The target was a histidine kinase/HSP90-like ATPase domain-containing protein from Bacillota, possibly a single domain of it.

Target sequence: MDELLSLRVALSPDVMTTVRLATGGLCSLVSLSYDDGEDCKVCVTESLLLLLRGGYASARVAFADGDELSVSVEGDGERGQGAGCEEDEIALALINALARGVVMERRDGAIAKITFTFGKQA

Starting minibinder sequence: MSEEEFAEAERLLEEAISLFHKVLKGEVDDASEERFRRVLAELYPIAEKLSPSYAEHVRNIAEESEGADEESMIELYRVIMRMLFSQ

Co-folded model of the target and the binder:
């Protein structure tokens, strides 16, 4: 499994748009179906928003190629003040429904990293 | 998508979020079911103008769901997010 791209990004709307575009490009590069590519963009976006709501100002997004496309989204730096909210439940339900192999890592009781995979076209 | 259609899709997303919370809490009632059907009906013409694929997705949710449940809310959220992110 080889890393394709690793980004360290500020969690701001403009930067999230850039990450979404990069995700789309990588999904096309590794031959995900159109629907899986769109779902991957949703999962990455929701993961970034979840970290933002949890108090992170920046995140690290990494894509690795293997039997499946592997994606990790991890809070970067120290976590500030953040409160869980009802939107977190929806985000997690969505990620679990759309992606495979979803793993969440917690630090000090807060979600700090979300990883998931998407299958390639046969 | 026009500014008016974008704003309407955002409003429908807010309604979908509210319904999704009720579904996750097990608090769905007849009013929630009526609102679920209304959201789908209001979303369809926007989806149709954007793409046959989105219109088909909305139609499938309406025809295949037995009501506002977790599976149908995931699909509703999914299609609205796709419509908004394609902009």
């Amino acid at each position: 499994m080889d890393e394709l791209l690793s980004l360290r990004v500020a969690l701001s709307p403009d930067v999230m748009t850039t990450v979404r575009l990069a995700t789309g490009g990588l999904c096309s590069l590794v031959s995900l179906s159109y629907d899986d590519g769109e779902d991957c963009k949703v999962c990455v976006t929701e993961s970034l928003l979840l970290l933002l709501r949890g108090g992170y100002a920046s995140a690290r997004v990494a894509f690795a190629d293997g039997d499946e496309l592997s994606v990790s989204v991890e809070g970067d730096g120290e976590r500030g003040q953040g409160a869980g909210c009802e939107e977190d439940e929806i985000a997690l339900a969505l990620i679990n429904a759309l992606a495979r192999g979803v793993v969440m890592e917690r630090r000090d009781g807060a979600i700090a990293k979300i990883t998931f995979t998407f299958g390639k076209q046969a | 998508m026009s500014e008016e259609e974008f704003a309407e899709a955002e409003r429908l997303l807010e309604e979908a979020i509210s319904l999704f919370h009720k579904v996750l809490k097990g608090e769905v009632d007849d009013a929630s079911e009526e609102r679920f059907r209304r959201v789908l009906a209001e979303l369809y013409p926007i989806a149709e103008k954007l793409s046959p694929s989105y219109a088909e997705h909305v139609r499938n949710i309406a025809e295949e769901s037995e009501g506002a449940d977790e599976e149908s809310m995931i699909e509703l959220y999914r299609v609205i997010m796709r419509m908004l992110f394609s902009q």

All structures and effects described here were predicted by computation, and none was measured in an experiment.

The first mutant carried M81→K in helix 4 of the binder, where the methionine only grazed target V42 and E46. The mutation was predicted to stabilize the complex, and this mutant became the reference. K81 packed against both residues and formed a salt bridge with E46, while binder R78 gained contact with target L94. Lysine probably suited the site because it offered a hydrocarbon stem to the valine and a positive tip to the glutamate.

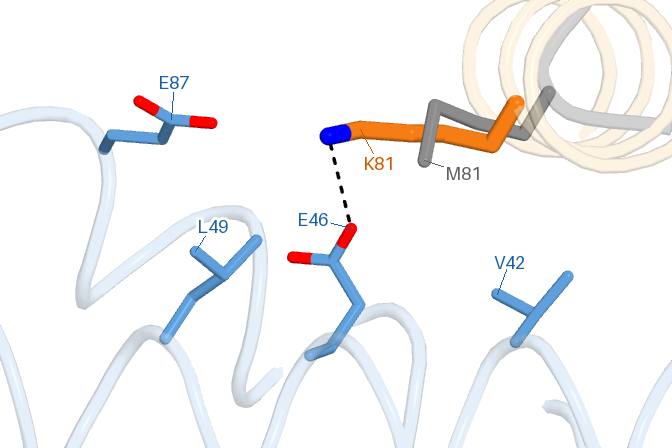
M81→K near target V42, E46, L49 and E87, with the old side chain in gray, the new one in orange and target residues in blue. Here and below, any dashes link polar atoms that lie close in one sampled model; some don't hold up in repeat predictions, and the text doesn't count them.

F85→D replaced a ring in helix 4 that lay against target R20, V42 and T45, at a position whose backbone hydrogen-bonded to R20. Predicted binding was much weaker, and no reliable binding pose emerged. A short, charged side chain presumably could not cover the surface that the ring had occupied.

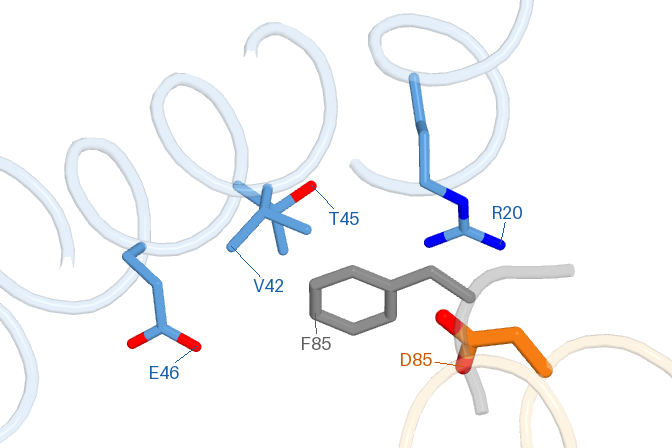
F85→D with target R20, V42, T45 and E46.

In the reference, R78 of helix 4 formed a salt bridge with target D39 and rested on target L94 and L98. R78→K was predicted to be severely damaging. The binder could not be placed with confidence, which suggested that positive charge alone was not enough here.

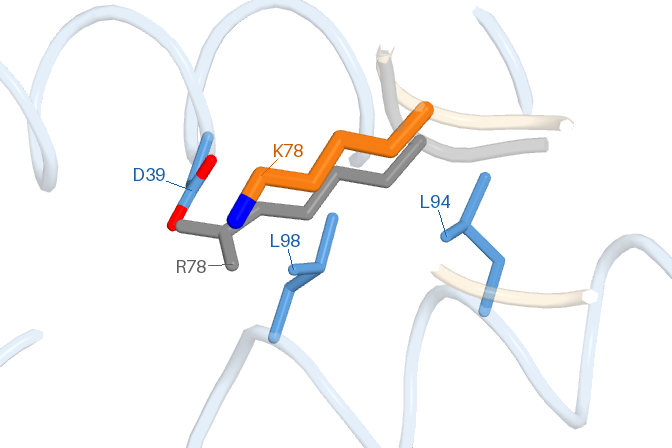
R78→K with target D39, L94 and L98.

Y77→P altered the neighboring binder residue, whose ring contacted target I90 and L94. Predicted affinity fell sharply, and the docking was uncertain. Proline removed the aromatic surface and, lacking a backbone amide hydrogen, may also have distorted helix 4.

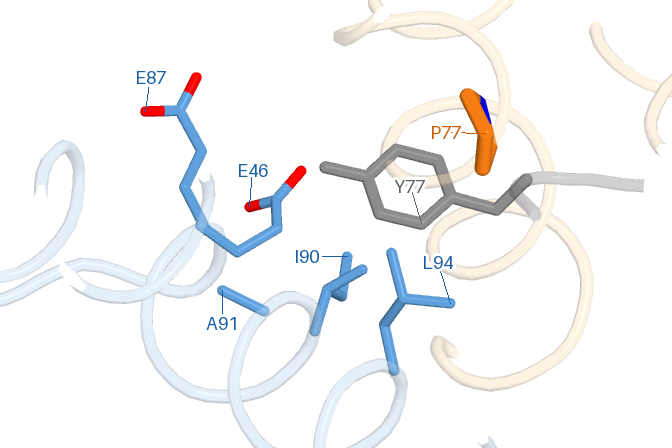
Y77→P with target E46, E87, I90, A91 and L94.

S53→R changed a serine in helix 3 that had no consistent contact with the target. The predicted effect was positive, and the mutation joined M81→K in the reference. R53 lay against target Y34 and formed a salt bridge with target D35, although binder R78 lost its contact with target L94. The long arginine apparently reached an aromatic and acidic patch that was beyond the range of serine.

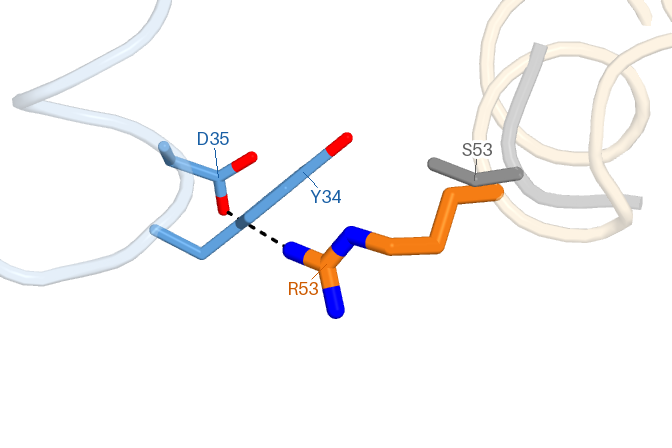
S53→R beside target Y34 and D35.

V28→A shortened a binder loop residue that made no lasting contact with the target. It was predicted to destabilize the complex greatly, leaving no dependable pose. Interface contacts did not explain this, though the valine may have supported the binder's own fold.

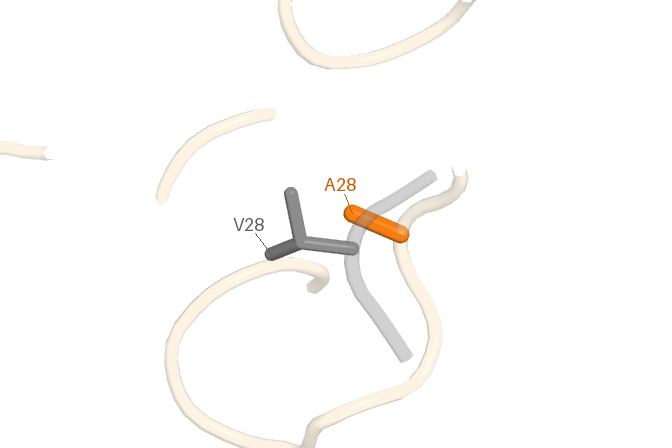
V28→A laid onto the reference pose, with no target residue close enough to be drawn.

F85→D was tried on the reference containing R53, where the phenylalanine still touched target R20, V42 and T45. Predicted binding was weaker. D85 contacted R20, with a salt bridge and a backbone hydrogen bond, but no longer reached V42 or T45. Binder Y77 also gained packing and a hydrogen bond with target E46. The added polar interactions seemed insufficient to repay the loss of ring packing.

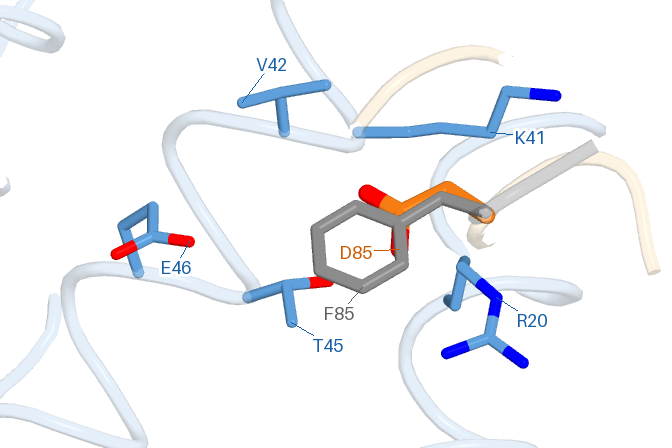
F85→D among target R20, K41, V42, T45 and E46.

The double mutant I17→L/R82→K involved helices 1 and 4. Binder I17 had touched target E87 and I90, while binder R82 contacted target E38, formed salt bridges with target D35 and D39, and hydrogen-bonded to the D35 backbone. The predicted effect was strongly negative. L17 kept the isoleucine's contacts, but K82 retained only the bridge to D39, and binder K81 stopped packing against target E46. The thinner network around position 82 was a plausible cause, but the mutations were not tested separately.

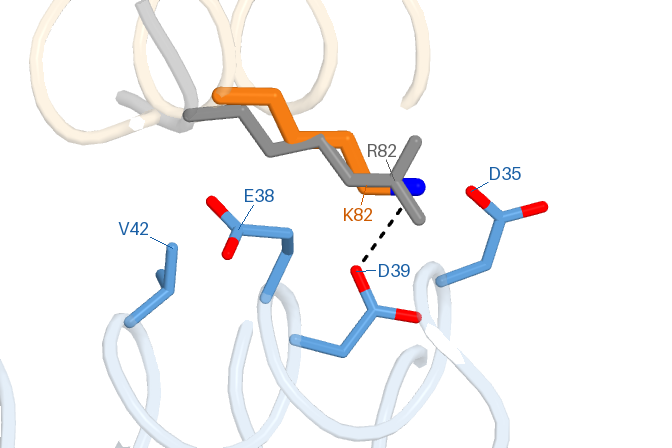
R82→K with target D35, E38, D39 and V42.

L24→Y/I74→W placed larger aromatic side chains at two binder positions: L24 in helix 1 had rested on target E89, and I74 in helix 4 on target A97. Together they were predicted to be highly damaging, and no trustworthy pose was obtained. Crowding against the target was possible, though either mutation, or both, could have been responsible.

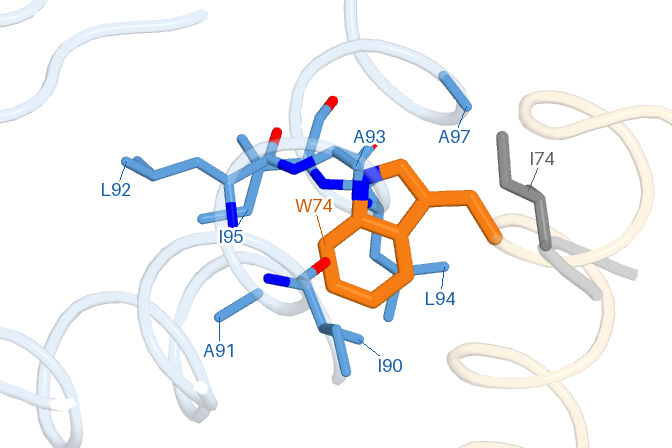
I74→W laid onto the reference pose, near target I90, A93, L94 and A97.

R78→K was next made in the R53 background, where the arginine paired with target D39 and touched target L98. Predicted affinity fell. K78 preserved both interactions, and binder Y77 gained a hydrogen bond to target E46, but binder R82 lost its salt bridge to target D35 and its packing on target E38. The broader guanidinium group at 78 may have helped hold this part of helix 4 in position.

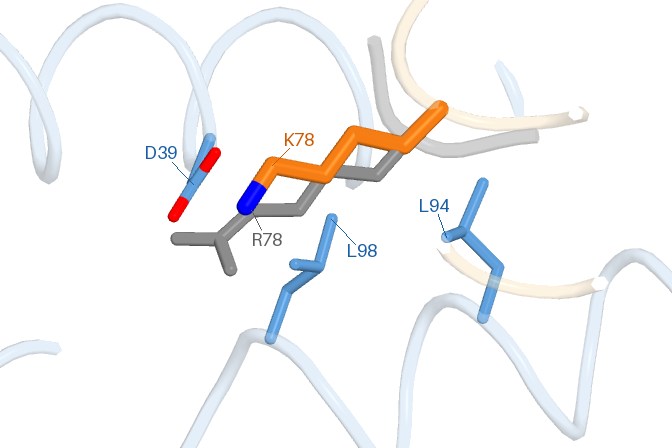
R78→K beside target D39, L94 and L98.

R82→P replaced the binder arginine that engaged target D35, E38 and D39. The mutation was predicted to destabilize the complex severely, and the binder had no well-defined placement. As at position 77, proline probably disturbed helix 4, in addition to removing the side chain's interactions.

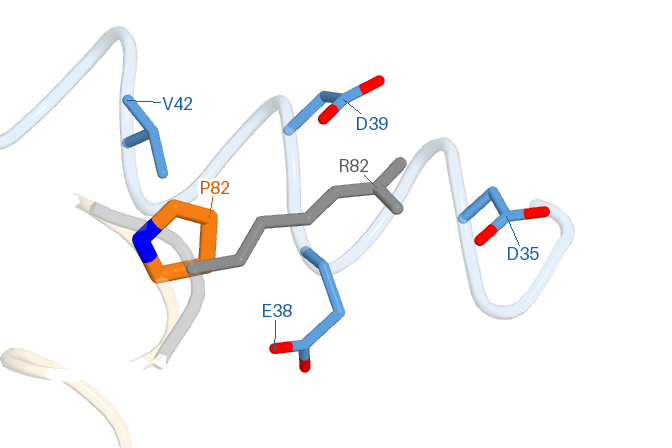
R82→P laid onto the reference pose, with target D35, E38, D39 and V42.

I17→K/H57→K introduced lysines into helices 1 and 3. Binder I17 had contacted target E87 and I90, whereas binder H57 had no regular partner on the target. Predicted binding was stronger, and both mutations entered the reference. K17 left I90 but stayed against E87 and formed a salt bridge with it, while K57 paired with target D35. Elsewhere, binder K25 gained a bridge to target E86, binder K81 lost its packing on target E46, and binder R82 lost its hydrogen bond to the D35 backbone. Better charge matching with the acidic surface was the likely benefit, though neither lysine could be credited alone.

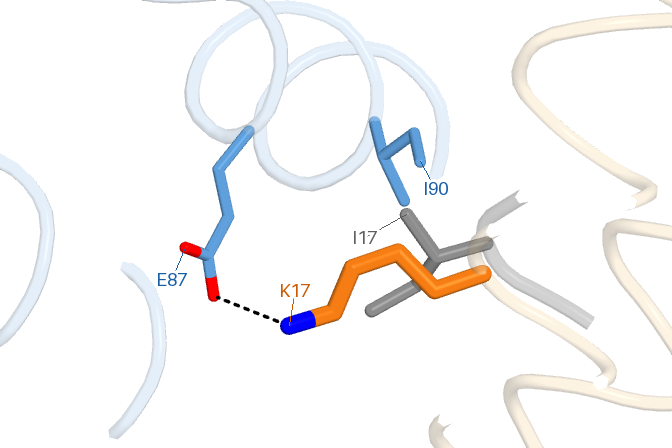
I17→K with target E87 and I90.

On this more positively charged reference, F85→D again replaced the ring lying across target R20, V42 and T45. The predicted effect was negative. D85 touched only R20 and made no salt bridge, consistent with a need for a side chain large enough to reach the valine and threonine.

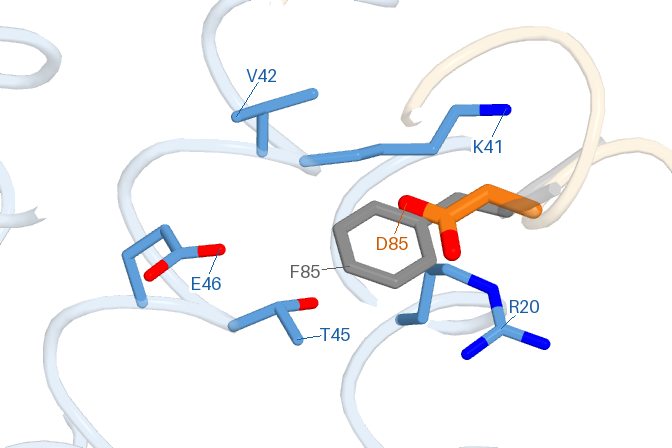
F85→D near target R20, K41, V42, T45 and E46.

R78→K was also examined in this background, with the arginine still engaging target D39 and L98. Predicted affinity dropped steeply. K78 kept the same partners, and the only loss was the packing of binder R82 on target D35. So small a change in contacts did not account for the size of the effect.

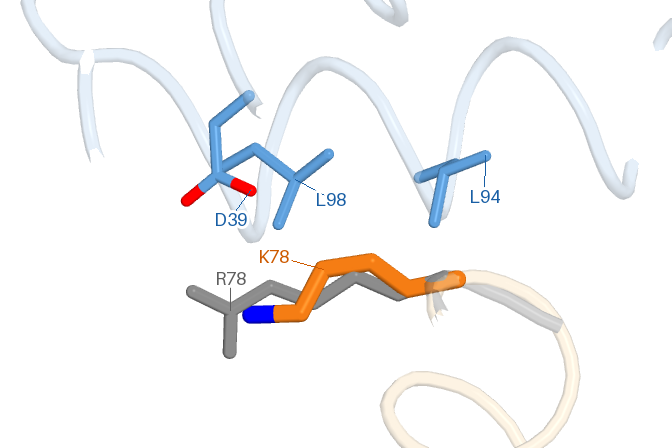
R78→K in the context of target D39, L94 and L98.

R82→K/F85→Y changed neighboring turns of helix 4. Binder R82 had packed on target D35 and E38 and formed salt bridges with D35 and target D39, while binder F85 covered target R20, V42 and T45. The pair was predicted to destabilize the complex. Y85 kept the ring contacts and added a hydrogen bond to target E46. K82 lay against E38 and D39 and kept the D39 bridge, but lost D35. That loss may have outweighed the new hydrogen bond, although the two effects could not be separated.

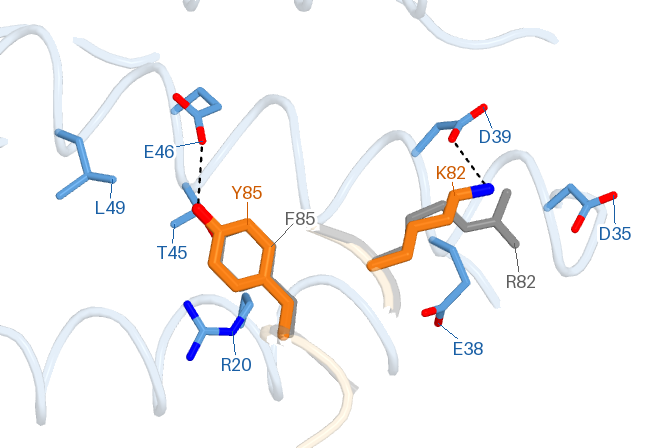
R82→K/F85→Y with target R20, D35, E38, D39, T45 and E46.

H21→I exchanged a histidine in helix 1 that sat against target E86 and I90. The mutation was predicted to be advantageous and was carried into the reference. I21 touched the same residues, so no new partner explained the gain. A nonpolar side chain may simply have fitted better against I90 and the hydrocarbon part of E86.

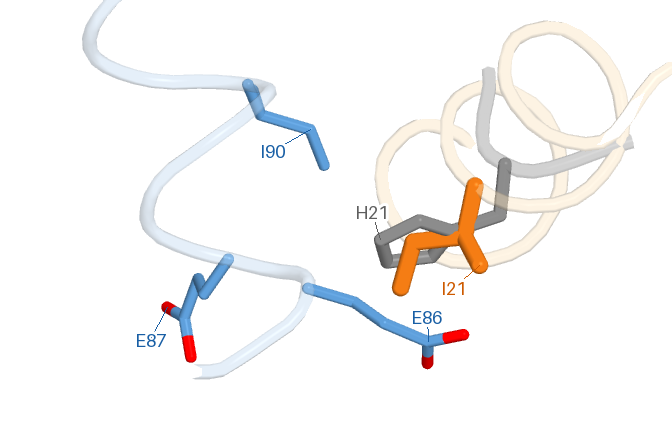
H21→I with target E86, E87 and I90.

D69→N/F85→D combined a mutation in a binder loop, at a residue with no persistent target contact, with replacement of the ring that touched target R20, V42 and T45. Predicted binding was weaker. N69 made no steady contact either, and D85 reached only R20. Binder K17 gained contact with target I90, and binder R82 recovered its hydrogen bond to the backbone of target D35. The earlier single mutants made the missing ring the likelier cause.

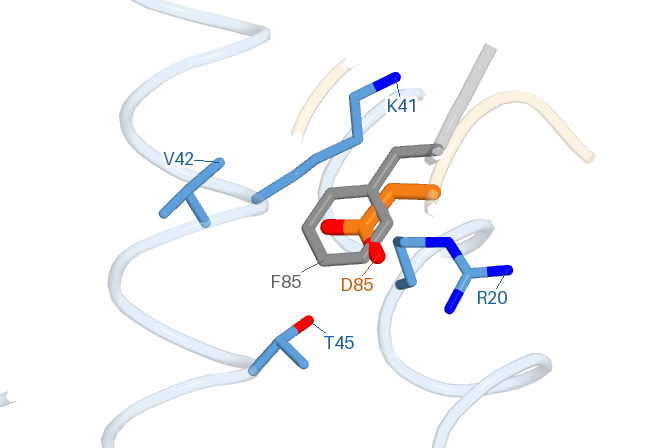
F85→D with target R20, K41, V42 and T45.

R82→I/F85→Y replaced the binder arginine that contacted target D35, E38 and D39, together with the phenylalanine over target R20, V42 and T45. Predicted affinity rose, and this mutant became the reference. I82 touched only E38, giving up the salt bridges, while Y85 kept the ring contacts and hydrogen-bonded to target E46. Binder K57 regained a bridge to D35, binder K81 gained packing on V42, and binder L24 lost a contact with target I90. With binder R53 and K57 serving D35, and binder R78 serving D39, a charge at 82 may have become dispensable. The contrast with R82→K/F85→Y hinted that isoleucine suited the site better than lysine, but the backgrounds differed at position 21, and neither mutation was tested alone.

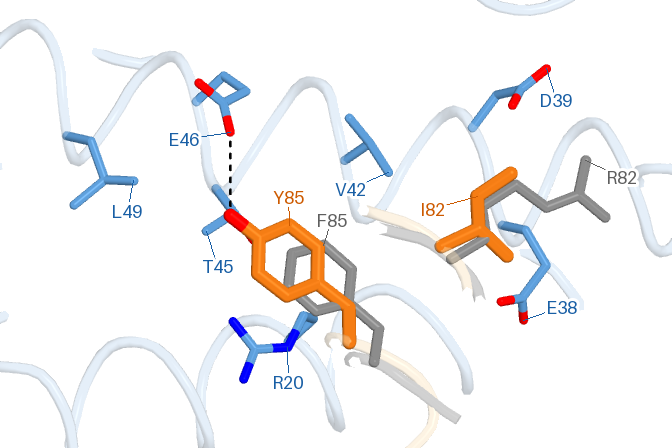
R82→I/F85→Y with target R20, E38, D39, V42, T45 and E46.

This mutant was the best design overall, carrying I17→K/H21→I/S53→R/H57→K/M81→K/R82→I/F85→Y. Its predicted binding was much stronger than that of the starting design, and its interface was modelled with confidence.

Final sequence: MSEEEFAEAERLLEEAKSLFIKVLKGEVDDASEERFRRVLAELYPIAEKLSPRYAEKVRNIAEESEGADEESMIELYRVIKIMLYSQ

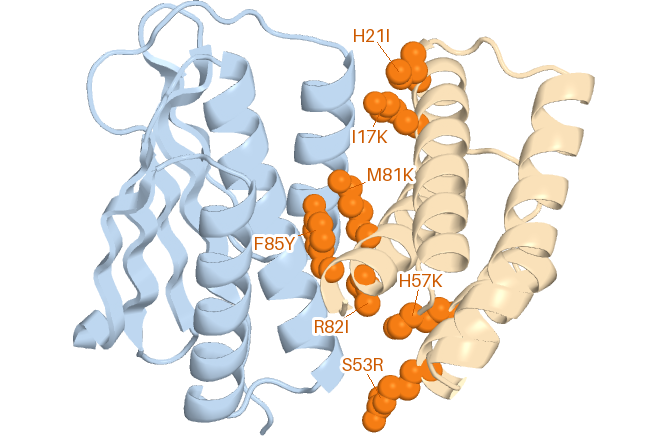
The whole final complex, with the target in pale blue, the binder in pale orange and the side chains that differ from the start as orange spheres.

Overall, the predictions favored a binder that met this acidic, helical target surface with long, positively charged side chains while covering its nonpolar patches. Binder helix 4 carried much of the interface. It called for an aromatic ring at 85 over target R20, V42 and T45, with tyrosine also reaching target E46; lysine at 81 for V42 and E46; and arginine at 78 for target D39 and L98. Binder Y77 and I74 covered target I90 and A97, and isoleucine at 82, alongside Y85, lay against target E38. In helix 3, binder R53 and K57 addressed target D35, with the arginine also resting on target Y34. In helix 1, the favored arrangement set binder F20 and I21 against target I90 and binder L24 against target E89, flanked by binder K17 and K25 pairing with target E87 and E86.

The predictions argued against aspartate at binder position 85, lysine at 78, proline at 77 or 82, alanine at 28, and large aromatics placed together at 24 and 74. Lysine at 82 was also disfavored, though it was only tried in double mutants. Added charge looked most useful where it reached an acidic partner without sacrificing the packing of an aromatic ring.